Scientist: The target is a putative Se/S carrier protein-like domain-containing protein from Bacillota, possibly just one domain of it: MRPKKLQCVVTFQTTTEAMTFEKVAKAAGLSGRIIPLPRAIAAGCGLAWKEDPKYRVLLERLINEHNLVYNKIYELVI

The starting binder is a nanobody: EVQLVESGGGLVQPGRSLTLSCAASGSTLSGLLPGWYRQAPGKQRELVAAIAGSITGYADSVKGRFTISRDNAKNSIYLQMNSLRPEDTALYYCARRRSPYSPELYWGQGTQVTVSS

Modelled complex:
Amino acid sequence: MRPKKLQCVVTFQTTTEAMTFEKVAKAAGLSGRIIPLPRAIAAGCGLAWKEDPKYRVLLERLINEHNLVYNKIYELVI
Amino acid sequence: EVQLVESGGGLVQPGRSLTLSCAASGSTLSGLLPGWYRQAPGKQRELVAAIAGSITGYADSVKGRFTISRDNAKNSIYLQMNSLRPEDTALYYCARRRSPYSPELYWGQGTQVTVSS
């Protein structure tokens, strides 16, 4: 059983947004991954991007530099 | 065998500058999220700056004063630290991901930066 920890969770309206985000984030070398949308979140798409919160500053830069489309960024214990 | 070797730390007065270097051997830094971290006495280790592809990110406390850079030919990263303050005093570490598929980090041994009068 994996212990839960605070994570940065990026949500999306569409699967296309999630897949594009994953492609760009992996190419940049970020260590996060796509996960099923946590049940605590009501959003349009059943996929989210999970990232270590210490890299939130890089996520924000990545979004801005690549004009990535997303819904919202949460910090959740999961 | 992967090794990360930091250098350039020292004792400096407030307002002065230092450049830290991190040389990697045994594997490339490219694509492995290389970055600088620091740990002050009694504090948790925190990210200072990192490079992800063509983008750089900085902790709020160092934005505008510190600049991370990379030289792929020398398999090295650098941290230019300007306008140093006593609160920048810490052990500075170079780190990168163990692999493209792992969130775990390889750490260097650290180089001490002390900023005091």

What is the site like?

Colleague: It combines the target's helical residues Lys26, Ala27, Ala28, Val57, Leu58, Arg61, Leu62 and Glu65 with its loop residues Lys5, Gly29, Leu30, Ser31, Asp52, Lys54 and Tyr55. Numbering runs sequentially along each chain, without an antibody scheme. Every structure and binding verdict here is predicted from a model, not measured.

Scientist: What does R97I do in the binder's CDR3?

Colleague: The starting design has no reliable pose, so Arg97 has no assignable partners. The variant scores below the start and is also unplaced, leaving no contacts to explain why.

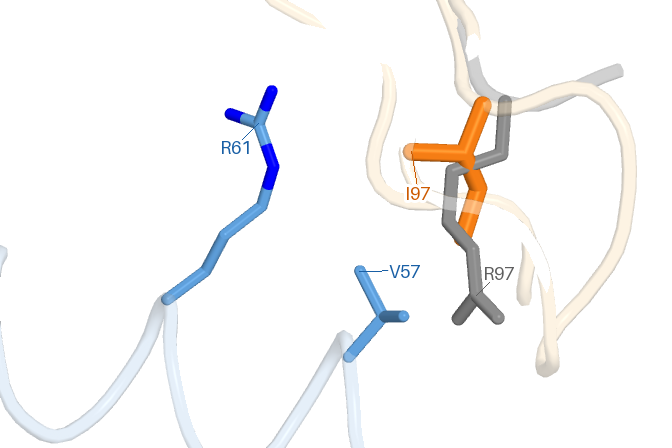
R97I near target Val57 and Arg61, with the old binder laid onto the new pose, the old side chain gray, the new one orange and target residues blue. Here and below, any dashes link polar atoms that lie close in one sampled model; the text follows the consensus of the predictions, so the two can differ.

Scientist: And L33W, in CDR1?

Colleague: Leu33's contacts are likewise unknown. The calculation disfavors tryptophan, and the large ring brings no dependable docking.

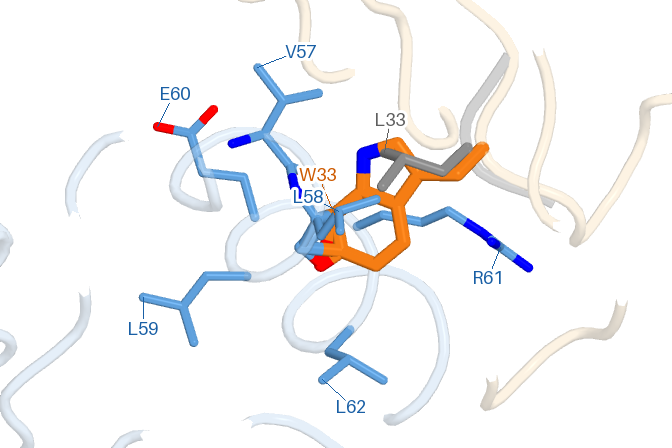
L33W near target Val57, Leu58 and Arg61, with the old binder laid onto the new pose.

Scientist: What about A52Y, in CDR2?

Colleague: This swaps a methyl group with undefined partners for an aromatic ring. It comes out behind, and the binder's placement stays uncertain.

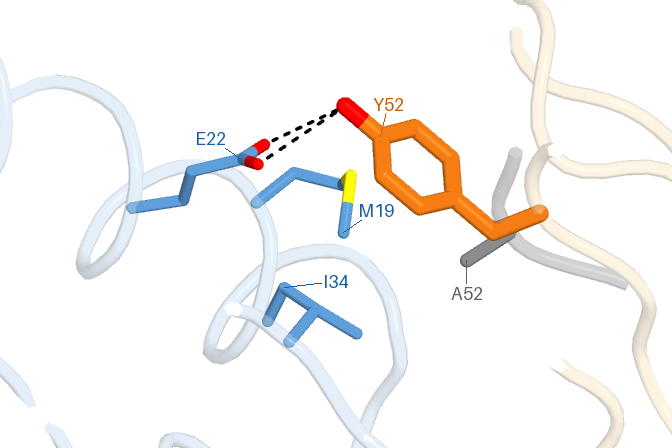
A52Y near target Met19, Glu22 and Ile34, with the old binder superimposed.

Scientist: R97Q removes the charge but stays polar. How does it fare?

Colleague: It scores below the start. Neither version docks reliably, so the cause is unclear.

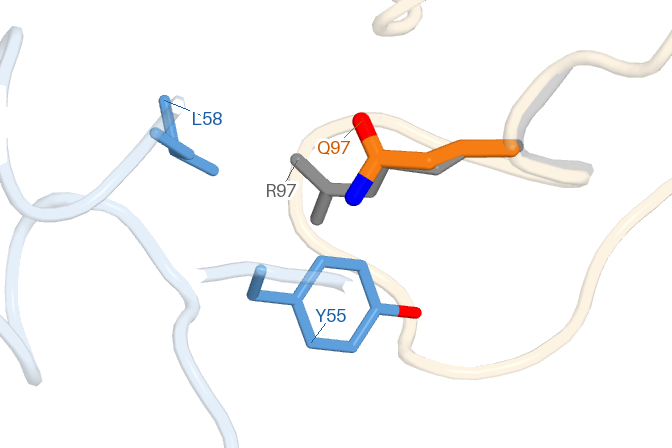
R97Q near target Tyr55 and Leu58, with the old binder superimposed.

Scientist: What happens with G57W, in CDR2?

Colleague: Binder Gly57 has no side chain and no established neighbors. Tryptophan is disfavored there, and no trustworthy pose emerges.

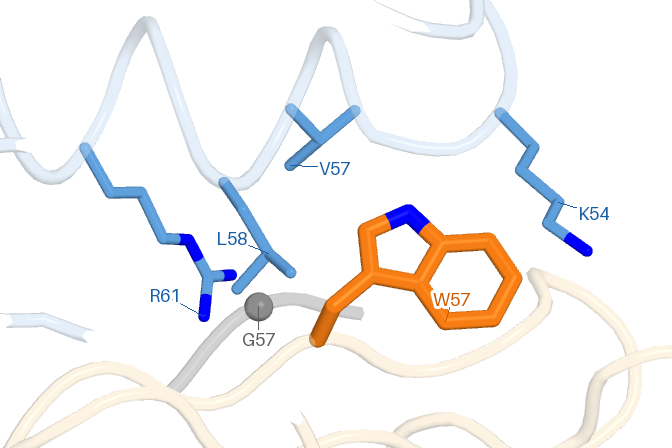
G57W with target Lys54, Val57, Leu58 and Arg61.

Scientist: And I55F, in the same loop?

Colleague: What Ile55 touches is unresolved. Phenylalanine comes out behind in the prediction, with no firm interface to interpret.

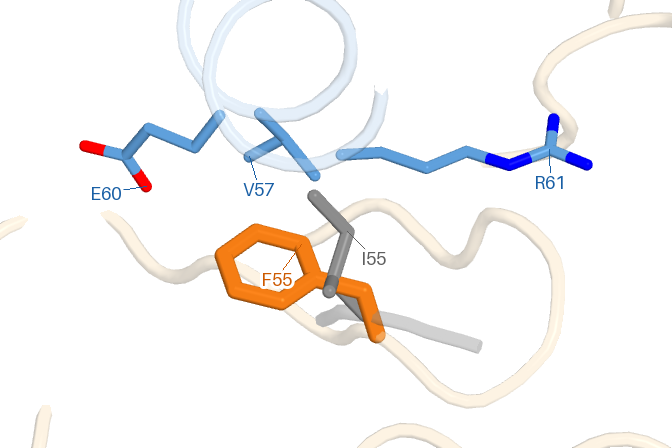
I55F near target Val57, Glu60 and Arg61, with the old binder superimposed.

Scientist: How about L33H, putting a small polar ring in place of leucine?

Colleague: It scores below the start and remains unplaced. The original sequence is still the working design.

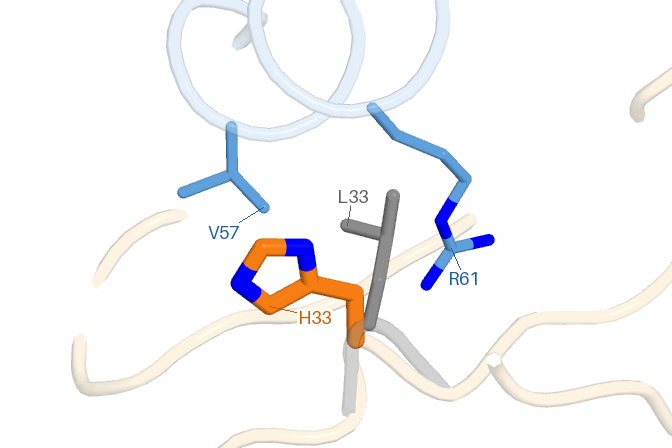
L33H near target Val57 and Arg61, with the old binder superimposed.

Scientist: What does P103S do in CDR3?

Colleague: Pro103 has no assignable contacts. The variant comes out ahead and becomes the working design. A credible pose appears, with binder Ser103 hydrogen bonding to target Lys5. Serine offers a hydroxyl and releases proline's backbone constraint, either of which may help the loop settle.

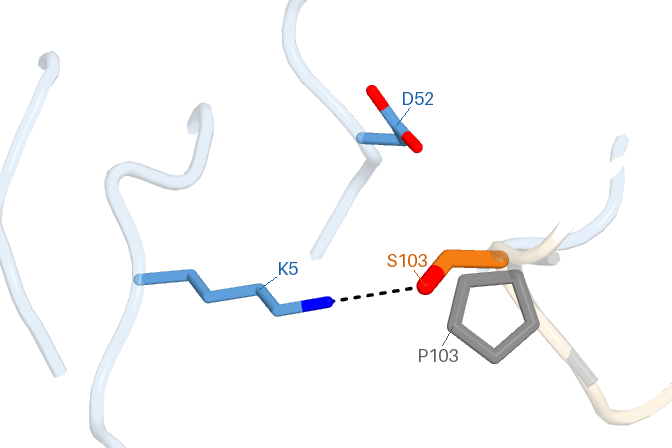
P103S near target Lys5 and Asp52, with the old binder superimposed.

Scientist: On that background, what about L33Y?

Colleague: Binder Leu33 now rests against target Ser31 and Tyr55. Tyrosine scores far below it, and the pose becomes unreliable. Together with tryptophan and histidine, this suggests that rings fit poorly here.

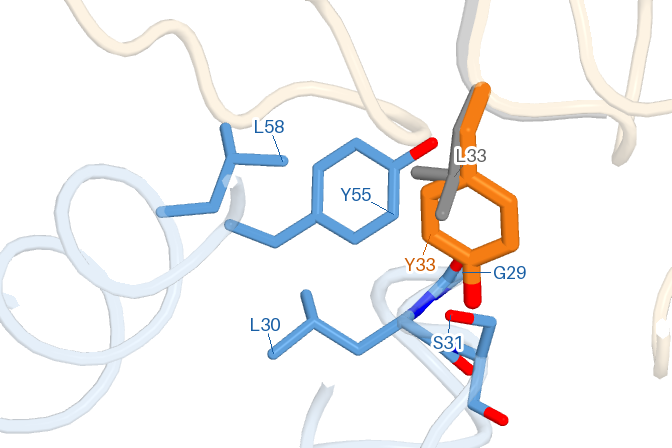
L33Y laid onto the earlier pose, near target Ser31, Tyr55 and Leu58.

Scientist: And L33I, at that same contact with target Ser31 and Tyr55?

Colleague: It is strongly favored by the calculation and joins P103S in the working design. Ile33 keeps both partners, and binder Ser103 gains a backbone hydrogen bond to target Lys54. Binder Ala52 loses its packing against target Gly29, and binder Gly53 its backbone bond with target Ala28. Isoleucine branches closer to the backbone and may seat the loops differently, though the contacts alone don't explain so large a gain.

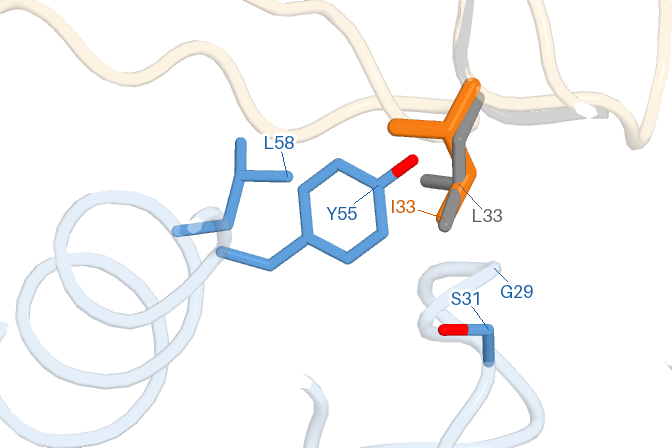
L33I with target Gly29, Ser31, Tyr55 and Leu58.

Scientist: What comes of G57M?

Colleague: Binder Gly57 only grazes target Val57 and Leu58. Methionine comes out far behind, with no dependable pose. Although those neighbors are hydrophobic, there may be no room for a side chain.

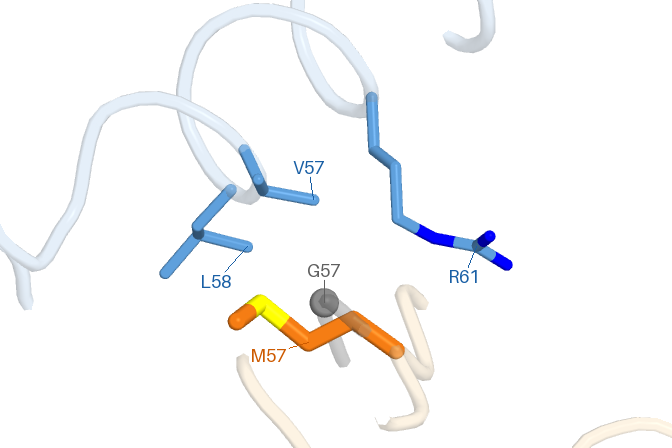
G57M with target Val57, Leu58 and Arg61.

Scientist: How does S103W compare?

Colleague: Binder Ser103 hydrogen bonds to target Lys5 and, through its backbone, to Lys54. The variant scores about level, so serine stays. Trp103 keeps the backbone bond and lies against target Lys5, Gln7, Glu51, Asp52 and Pro53. Binder Gly53 regains its bond with target Ala28, while target Ser31 gains a hydrogen bond from binder Arg97 and loses contact with binder Ile33. The gains may simply offset the losses, including the bond to Lys5.

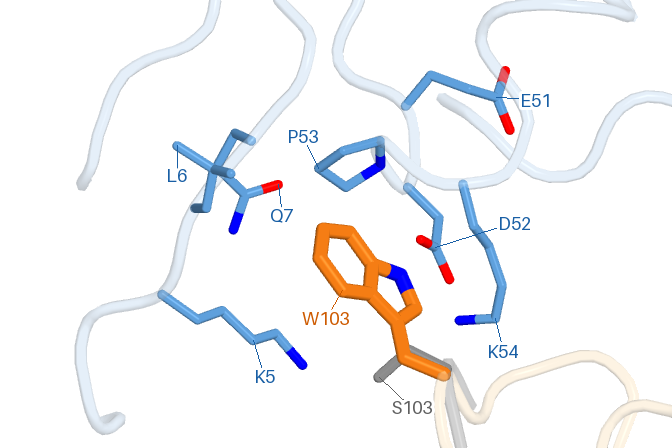
S103W with target Lys5, Gln7, Glu51, Asp52, Pro53 and Lys54.

Scientist: What about R97P?

Colleague: Binder Arg97 leans on target Tyr55, with its positive charge near that of target Lys54. Proline is heavily disfavored, and the docking becomes uncertain. Any relief of repulsion is probably outweighed by lost packing or a constrained backbone.

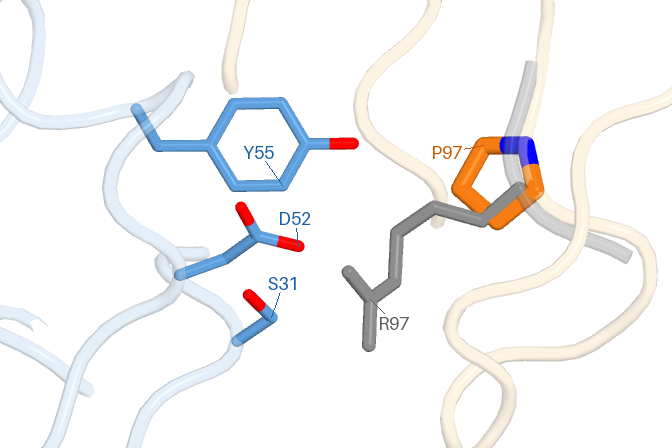
R97P laid onto the earlier pose, near target Ser31, Asp52 and Tyr55.

Scientist: And R97H, replacing that same arginine beside target Tyr55?

Colleague: It scores far below the working design. His97 both touches and hydrogen bonds to Tyr55, but the pose shifts and binder Ser103 loses its bonds to target Lys5 and Lys54. Since isoleucine, glutamine and proline also fall behind, arginine's reach and flat, charged tip may be what suits this position.

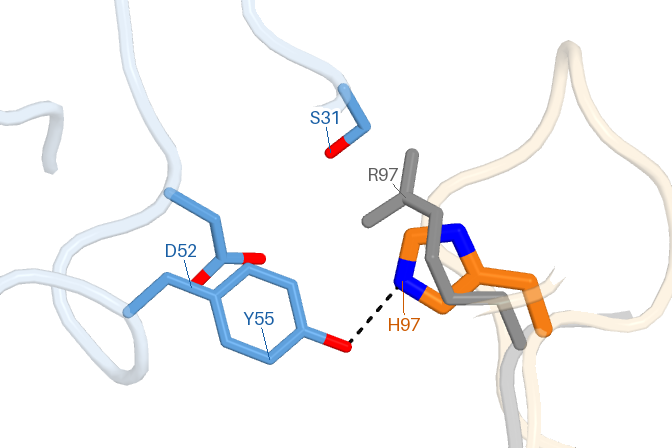
R97H with target Ser31, Asp52 and Tyr55.

Scientist: What does A52Q do?

Colleague: Binder Ala52 lightly brushes target Ala28, Gly29, Leu30 and Leu58. Glutamine comes out far behind and leaves no convincing pose. A longer, polar side chain probably fits badly in this tight, mostly nonpolar spot.

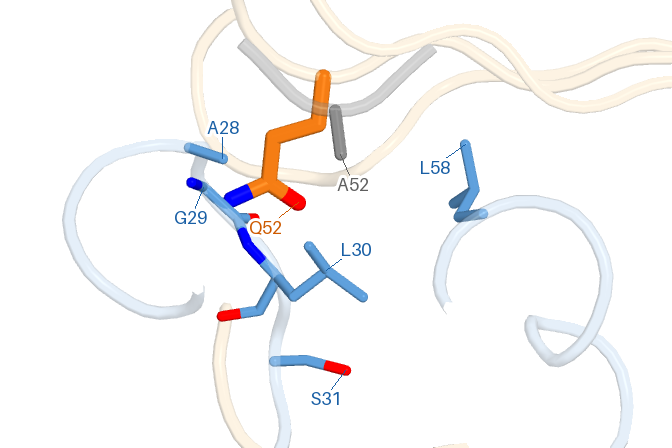
A52Q laid onto the earlier pose, near target Ala28, Gly29, Leu30 and Leu58.

Scientist: G57A adds a methyl where the binder skims target Val57 and Leu58. What follows?

Colleague: The calculation strongly disfavors it, and the binder is no longer reliably placed. With tryptophan and methionine also behind, the position seems to need glycine's tiny size or its backbone freedom.

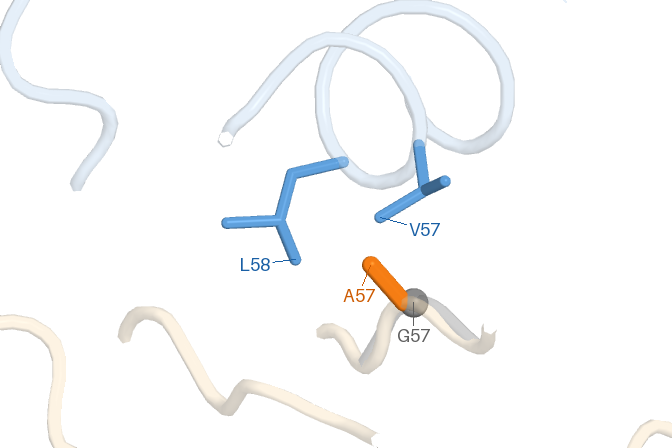
G57A laid onto the earlier pose, near target Val57 and Leu58.

Scientist: What about A52L, where alanine just reaches target Ala28, Gly29, Leu30 and Leu58?

Colleague: It scores below the working design. Leu52 packs against all of them, and binder Arg97 gains hydrogen bonds to target Ser31 and the Gly29 backbone. However, binder Ile33 loses target Ser31, binder Ile55 loses target Leu58, and binder Ser103 loses its bond to target Lys5. As may happen with tyrosine and glutamine, extra bulk seems to disturb the fit elsewhere.

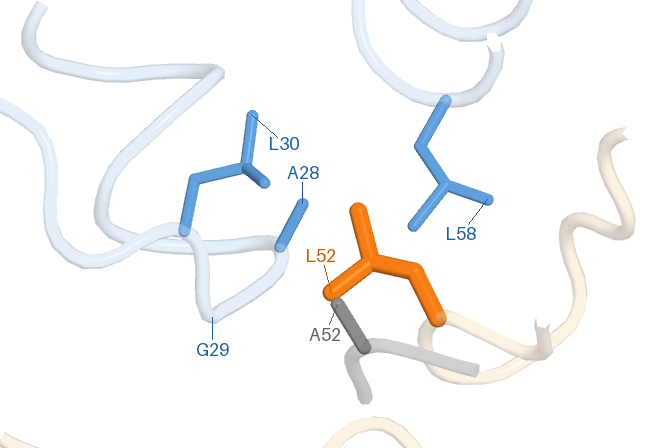
A52L with target Ala28, Gly29, Leu30 and Leu58.

Scientist: And G53R, in CDR2?

Colleague: Binder Gly53 makes only glancing contact with target Ala28. Arginine comes out ahead in the prediction and is kept. It hydrogen bonds to the backbones of target Lys26 and Ala27, pairs backbone to backbone with Ala28, and rests on Gly29. Binder Ile33 and Ala52 gain packing against target Leu30 and Gly29 respectively, and binder Thr56 hydrogen bonds to target Arg61. Arginine plausibly suits the exposed carbonyls at the end of the target helix.

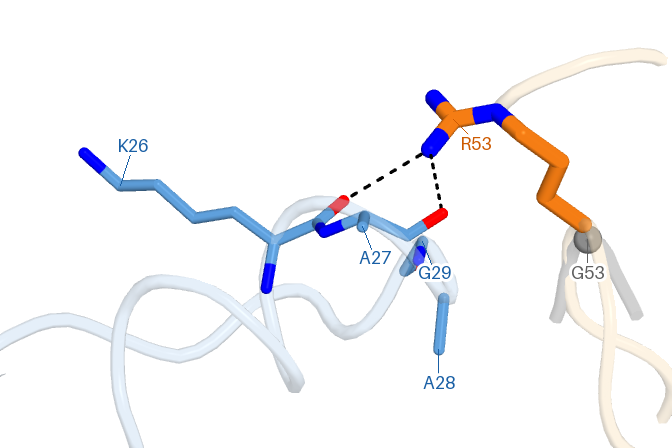
G53R with target Lys26, Ala27, Ala28 and Gly29.

Scientist: Which design is best overall?

Colleague: P103S+L33I+G53R, which scores far above the start and has a confidently predicted interface: EVQLVESGGGLVQPGRSLTLSCAASGSTLSGLIPGWYRQAPGKQRELVAAIARSITGYADSVKGRFTISRDNAKNSIYLQMNSLRPEDTALYYCARRRSPYSSELYWGQGTQVTVSS

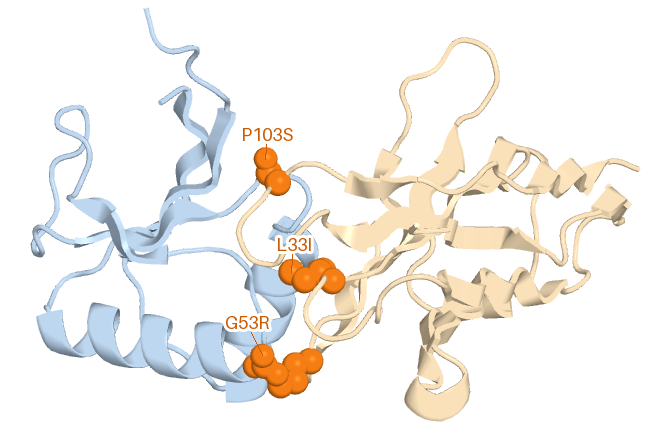
The whole final complex, with the target pale blue, the binder pale orange and the side chains changed by P103S+L33I+G53R as orange spheres.

Scientist: So what does this target want from a binder?

Colleague: The predictions favor a compact, aliphatic center. Binder Ile33 meets target Leu30, Ser31 and Tyr55, while binder Ile55 covers target Ala28, Leu30, Leu58, Arg61 and Leu62. The binder's small Ala50 and Ala52 fit against target Leu58 and Gly29 respectively.

Around that center they favor hydrogen bonds. Binder Arg53 reaches the target backbone from Lys26 to Ala28, with binder Ser54 also bonding to Ala28. Binder Thr56 engages target Arg61, and binder Arg97 bonds to target Ser31 while lying against Tyr55. Target Lys54 is held by the binder's Ser103 backbone and flanked by its Leu105 and framework Tyr37. Serine and tryptophan do about equally well at binder position 103, so a backbone free of proline may matter more there than the side chain.

On the binder, the predictions argue against rings at 33, anything larger than alanine at 52, and replacing Gly57 or Arg97. Phenylalanine at 55 is also disfavored, though that comparison lacks a reliable pose. Added contacts appear to help predicted binding when the surrounding interface can accommodate them.